The target was the DUF5991 domain-containing protein of Tenacibaculum finnmarkense, or possibly a single domain of it. Its binding site ran from a helical stretch around Trp18 and Val19, across strands bearing Phe24, Tyr34, Phe44 and Leu45, to a strand carrying Lys58, Ile59, Ile62 and several aspartates.

Target sequence: MELDYDPILNAQDVDSRWVNDIKFKKDLVEDNVYHVSYTNGAFFLRITMVKNIDGISKINDIDDVSKMFLKTNKIETNENLFQNFWVNKFSYKTRPFRVDSVSNISIYYNINIKKDSVFFSGQGYKTNFYDLCYAKENKDTLNIFYKKTIEGTDYNKSDNPIAKIFKKDNKYFVISSAIKDVPVLLTKE

The starting design, a 64-residue minibinder, met this site mainly with its first two helices: SVSKKEREDGYLLVRQIMKMVVEIGLKDELDKVAEKMAKILKKILGFSDKEAEKAVKRALKEFQ

Here is the predicted structure of the unmutated complex.
């Protein structure tokens, strides 16, 4: 595709916020070295300079010192791996809890599965989270993984799946420690 | 050849590196930066010669 300075497509189709997370740092020991790194300090480019005969600094080289940066971003942007029939909005409402002598409150959980994004939220009695997730299908289950807290608490932050959805007899069930450690029936919206 | 997203990501990386090079006072070195970054794009992202050249030229224009 030929590059055009005003193509709408270039602005609309790319999430480029990872670029804002890279940092440019002078090396602590070598005056002639700069590093390009992630927020957490992993270096992936090393920029070296040299002084010419007049003492003026010139760029000598830019070296790839880690291939992880681009592979990680490539993997992150393509994290969701599942068939289209999983694309649904699901909800679960608990039975009302008595919280004092006059009040009953429910907790409402929502799982919104889109082709390129997954959201998991819980709101109600002592419950307030709204997470961006990603999902991977494994046999008959959809494993939902925490990616980022959008709002509320981040107590769902984990490397393990925060929810698993499976289909049985045209019904959908979820197991999640954020809900209940046994399967609960989802309402398909 | 690379996807549209990979092409955009490569351009944005080059642009960010050039911005940082300018910030440390080496704006006169951007042609060298473009040369080196074109090689990085080909090596890391699998850009073709044409794709890498277009990405670095696009980024370089923003600093003229």
């Amino acid at each position: 595709m030929e590059l055009d300075y005003d193509p709408i497509l270039n602005a609309q189709d790319v999430d480029s916020r990872w670029v804002n997370d890279i940092k440019f740092k002078k090396d602590l020991v070598e005056d002639n070295v700069y590093h390009v790194s992630y927020t957490n300090g992993a270096f992936f480019l090393r920029i070296t300079m040299v002084k010419n005969i007049d003492g003026i600094s010139k760029i000598n080289d830019i070296d790839d010192v880690s291939k992880m940066f681009l592979k990680t971003n490539k993997i992150e942007t393509n994290e969701n791996l599942f068939q289209n029939f999983w694309v649904n909005k699901f909800s679960y409402k608990t039975r009302p809890f008595r919280v004092d002598s006059v009040s009953n409150i429910s907790i409402y959980y929502n799982i919104n599965i889109k082709k390129d994004s997954v959201f998991f939220s819980g709101q109600g009695y002592k419950t307030n989270f709204y997470d961006l997730c990603y999902a991977k299908e494994n046999k008959d289950t959809l494993n939902i993984f925490y990616k980022k807290t959008i709002e509320g608490t981040d107590y769902n932050k984990s490397d393990n799946p925060i929810a698993k959805i499976f289909k049985k007899d045209n019904k959908y069930f979820v197991i999640s420690s954020a809900i209940k450690d046994v399967p609960v029936l989802l309402t398909k919206e | 050849s690379v996807s549209k997203k990979e092409r955009e990501d490569g351009y944005l990386l080059v642009r960010q590196i050039m911005k940082m090079v300018v910030e440390i006072g080496l704006k006169d070195e951007l042609d060298k930066v473009a040369e080196k970054m074109a090689k990085i794009l080909k090596k890391i992202l699998g850009f073709s010669d044409k794709e890498a050249e277009k990405a670095v030229k696009r980024a370089l224009k923003e600093f003229q």

All structures and effects on binding here were computed by a structure prediction model, and none was measured.

The first mutant changed binder Asp9 to Asn and Ile44 to Met, and the predicted call was enhanced binding. In a shifted pose, Asn9 gave up the hydrogen bond to target Trp18 and only grazed that region. Met44 kept target Asp64 and also reached Phe44, as a longer, flexible side chain might. Neither substitution could be credited alone, and the pair became the working design.

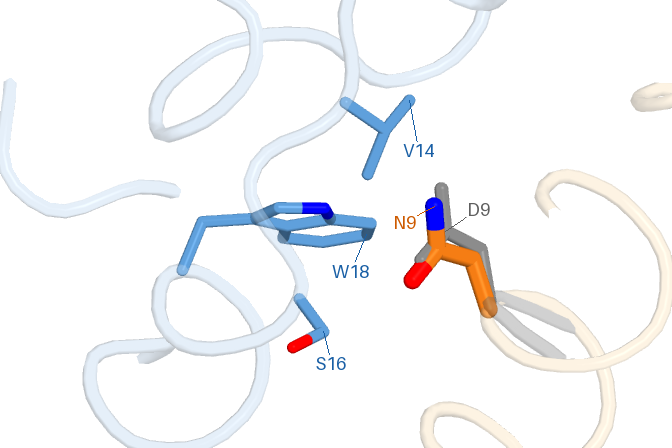
Asp9 to Asn near target Val14, Ser16 and Trp18, with the old side chain gray, the new one orange and target residues blue. Throughout, dashed lines are the polar contacts of just the one model drawn; a bond that most other predictions lack is treated as absent in the text.

With Ile24 to Met and Met44 to Lys, binding probably deteriorated. The pose moved, Met24 held target Tyr34 but not Phe24, and Lys44 held target Asp64 but not Phe44. Binder Leu13 also traded target Phe44 for Phe43. Placing a positive charge beside an aspartate apparently did not offset these changes, and the pair was dropped.

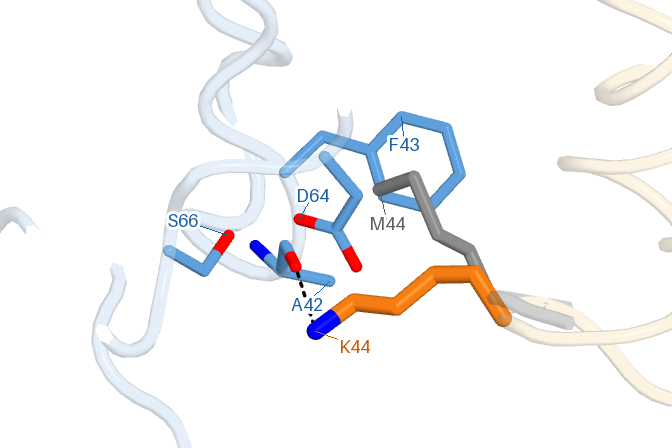
Met44 to Lys near target Phe43, Asp64 and Ser66.

Given Glu29 to Ile and Ile40 to Leu, the model expected greatly diminished binding and could not place the binder reliably. Glu29 had formed a salt bridge with target Lys58 and a hydrogen bond to the Ile59 backbone, both impossible for an isoleucine side chain. Ile40 had rested against target Leu45 and Ile62 through Asp64. Either substitution could have been responsible, and neither was kept.

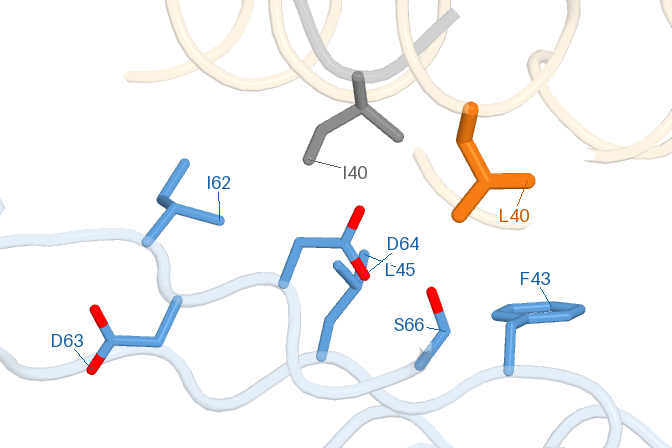
Ile40 to Leu near target Leu45, Ile62, Asp63 and Asp64.

Met44 to Leu was predicted to be roughly affinity-neutral, so methionine stayed. Leucine lost target Phe44 and merely brushed Asp64 and Ser66, suggesting that the reach to Phe44 was dispensable with another aliphatic residue here.

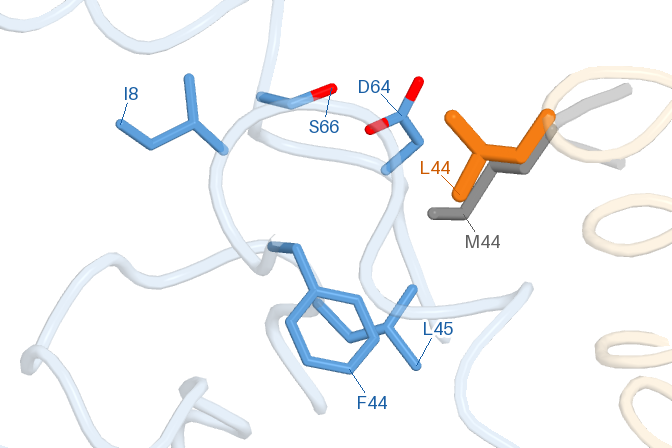
Met44 to Leu near target Phe44, Asp64 and Ser66.

Next came Leu13 to Trp, for which the predicted call was sharply reduced binding. Leucine had lain against target Phe44, whereas the mutant had no dependable pose. The indole was plausibly too large for that space, and leucine was retained.

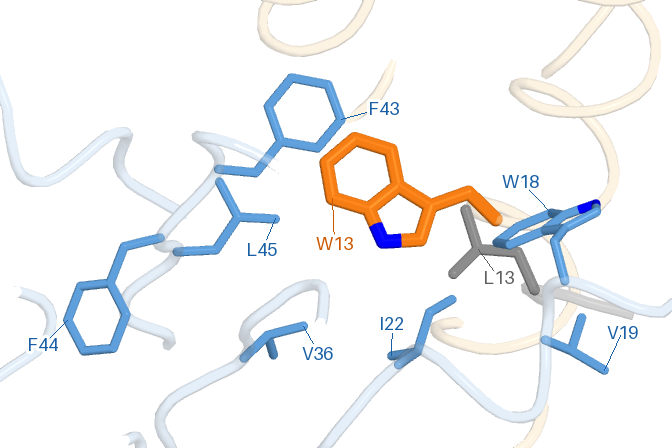
Leu13 to Trp near target Val19, Phe43 and Phe44.

For the Ile24 to Leu mutant, binding probably persisted about unchanged. Both isomers covered target Phe24 and Tyr34, so these rings seemed indifferent to where the side chain branched. The working design kept isoleucine.

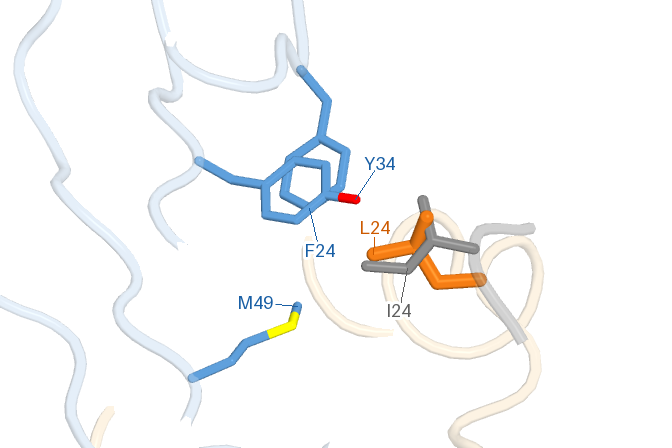
Ile24 to Leu near target Phe24 and Tyr34.

Given Gln16 to Asn and Glu29 to Met, the model expected diminished binding. The shorter Asn16 hydrogen-bonded to the target Val19 backbone but no longer packed against Val19 or Ile22. Met29 still lay along target Lys58 and Ile59, without the salt bridge or backbone hydrogen bond. This pair was also discarded. Both mutants lacking Glu29 had fared poorly, which hinted that its carboxylate mattered, although each carried another substitution.

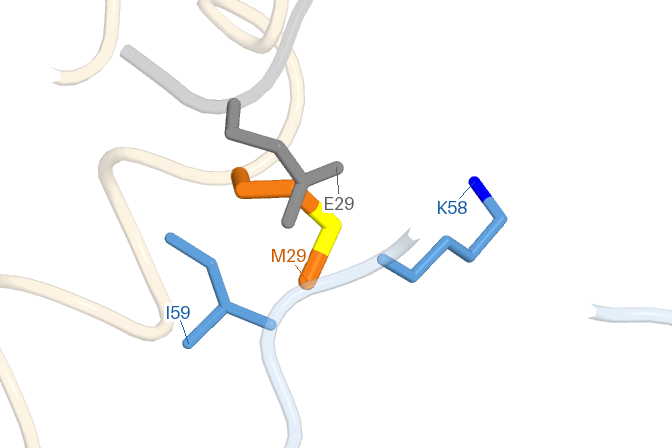
Glu29 to Met near target Lys58 and Ile59.

Met37 to Tyr was predicted to be strongly affinity-reducing and was not adopted. Methionine had fitted against target Leu45 and Ile62, but tyrosine left the model unable to settle on a pose. A rigid ring with a polar tip presumably suited this aliphatic patch poorly.

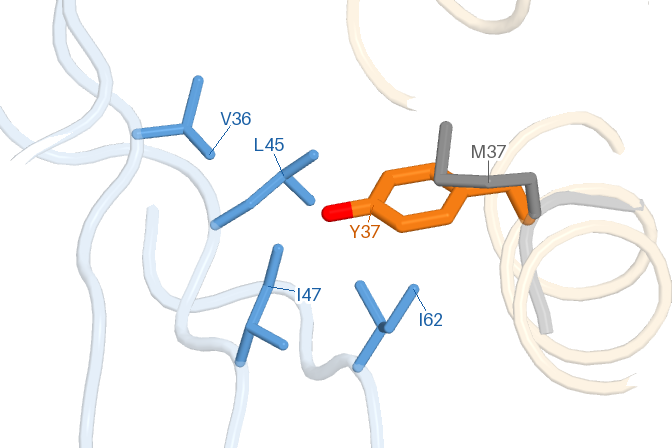
Met37 to Tyr, laid onto the earlier pose, near target Leu45, Ile47 and Ile62.

For Met20 to Phe, the predicted call was enhanced binding. Methionine had touched target Ile22 and Phe24, while phenylalanine left Ile22 and met Phe24, Tyr34 and Ile47. Binder Ile17 also gained target Phe24 as binder Ile24 lost it. The ring likely filled this partly aromatic hollow more completely, and Phe20 entered the working design.

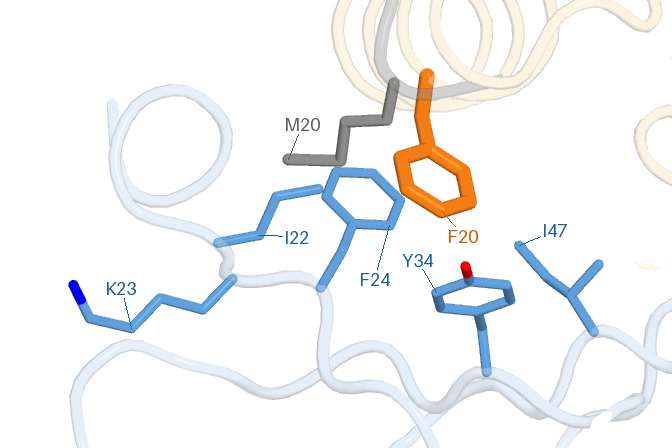
Met20 to Phe near target Phe24, Tyr34 and Ile47.

With Lys36 to Leu, binding probably stayed much the same. Leucine preserved the packing against target Asp61 and Ile62 without the salt bridge to Asp61, and binder Lys32 lost a hydrogen bond to the target Ile59 backbone. The hydrocarbon part of Lys36 may have mattered more than its charge. The working design was left alone.

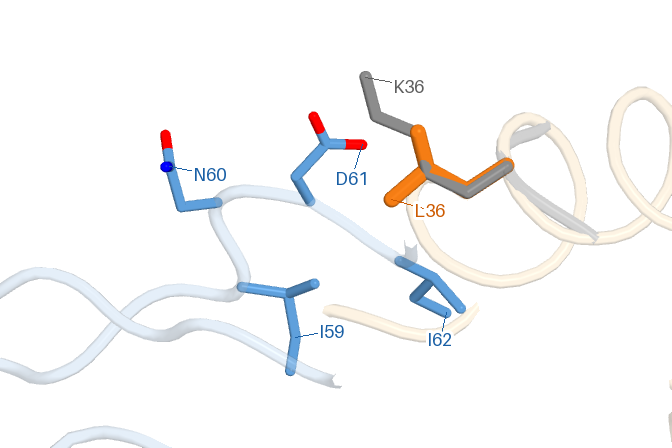
Lys36 to Leu near target Asp61 and Ile62.

Given Lys5 to Gln, the model expected essentially unaltered binding, and lysine remained. It had only skimmed target Gln12 and Asp15, and glutamine was similarly loose beside Ser16, as might be expected at the edge of an interface.

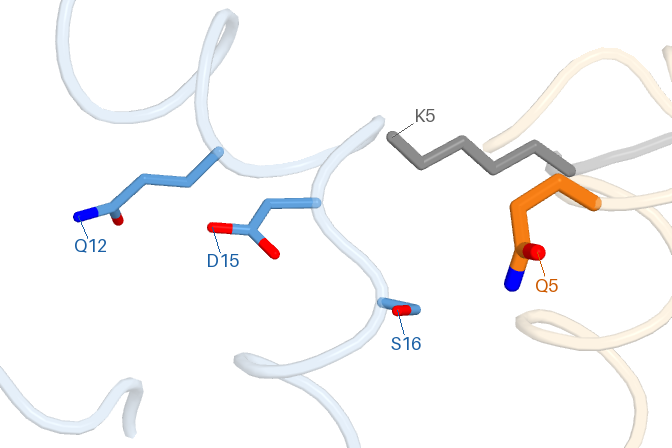
Lys5 to Gln near target Gln12, Asp15 and Ser16.

Together, Asn9 to Asp, Lys36 to Leu and Leu45 to Phe were predicted to be affinity-enhancing. Asn9 had by then been resting on target Val19. In a shifted pose, the restored Asp9 kept that contact, packed against Trp18 and hydrogen-bonded to Ser16 and Trp18, consistent with a carboxylate accepting bonds from both. Leu36 again lay on target Asp61 and Ile62, and binder position 45 had no persistent target contact with either residue. Binder Val33 gained target Ile59, and Met44 gained target Leu45. Leu36 alone had seemed neutral, but the gain could not be assigned to one substitution. All three were carried forward.

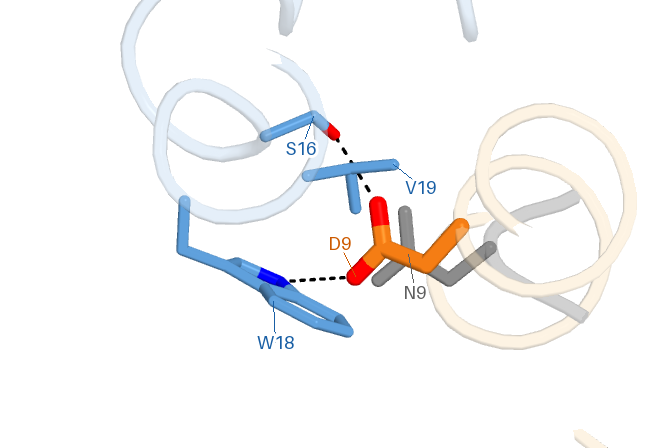
Asn9 to Asp near target Ser16, Trp18 and Val19.

Another mutant combined Lys5 to Gln with Leu41 to Asn, and the predicted call was little effect on binding. Gln5 kept the hydrogen bond that lysine now made to the target Asp15 backbone, added one to Ser16, and packed against Val14 instead of Gln12. Position 41 had no lasting target contact before or after, though binder Met37 and Met44 both lost target Leu45. Gains and losses may have cancelled, and the pair was not taken up.

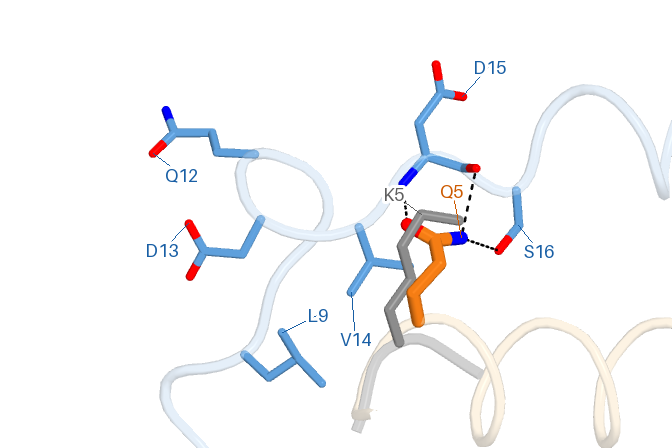
Lys5 to Gln near target Val14, Asp15 and Ser16.

For the mutant with Asp9 to Leu, Lys32 to Phe and Arg58 to Met, binding probably deteriorated severely. Leu9 could not form the hydrogen bonds to target Ser16 and Trp18 and drifted out of steady contact. Phe32 lay on target Ile59 as lysine had, and binder position 58 remained uninvolved. The pose shifted, costing binder Gln16, Leu26 and Met37 their contacts with target Val19, Met49 and Leu45, respectively. Losing a polar residue at position 9 was a plausible but unisolated cause, and the set was rejected.

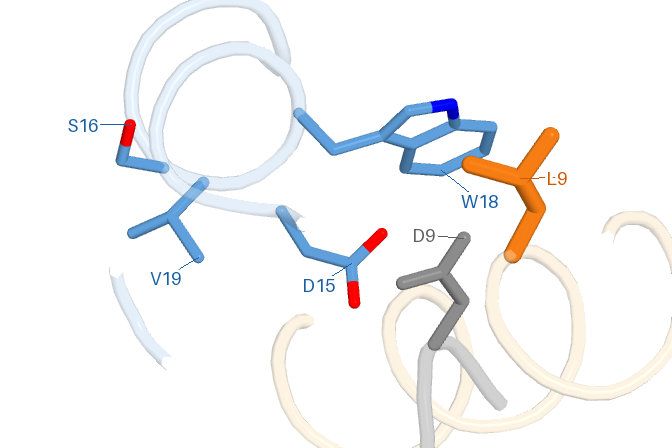
Asp9 to Leu near target Ser16, Trp18 and Val19.

Given Met44 to Tyr, the model expected diminished binding, so methionine stayed. Tyrosine kept target Asp64 but lost Phe44 and Leu45. Since leucine had earlier given up Phe44 at no evident cost, the ring's bulk or polarity, or the lost Leu45 contact, may have mattered more.

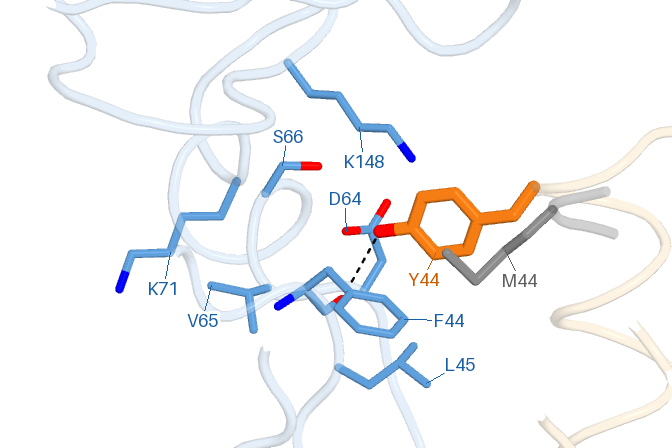
Met44 to Tyr near target Phe44, Leu45 and Asp64.

The best design overall differed from the start by Met20 to Phe, Lys36 to Leu, Ile44 to Met and Leu45 to Phe. It was predicted to bind far better, with a confidently modelled interface.

Final sequence: SVSKKEREDGYLLVRQIMKFVVEIGLKDELDKVAELMAKILKKMFGFSDKEAEKAVKRALKEFQ

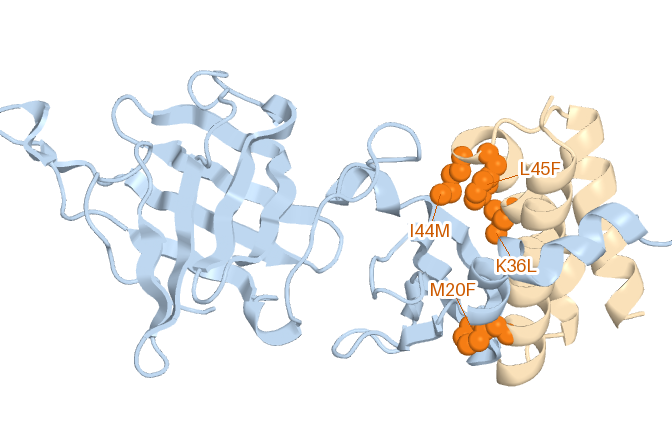
The final complex, with the target pale blue, the binder pale orange and side chains that differ from the start as orange spheres.

The predictions favored a hydrophobic binder face with polar contacts at its margins. The clearest preference was phenylalanine at binder position 20, against target Phe24, Tyr34 and Ile47. Around it, the favored designs used aliphatic residues: Leu13 on target Phe44, Ile17 on Phe24 and Val36, Leu26 on Met49 and Ile59, and Met37 and Ile40 on Leu45 and Ile62. Position 44 took methionine or leucine, position 24 isoleucine or leucine, position 36 lysine or leucine, and position 5 lysine or glutamine.

On evidence from combined substitutions only, the predictions also favored keeping binder Asp9 for target Ser16 and Trp18, Gln16 for target Val19 and Ile22, and Glu29 for target Lys58 and the Ile59 backbone. They argued against tryptophan at binder position 13 and tyrosine at 37 or 44, and more tentatively against lysine at 44 or nonpolar residues at 9 and 29.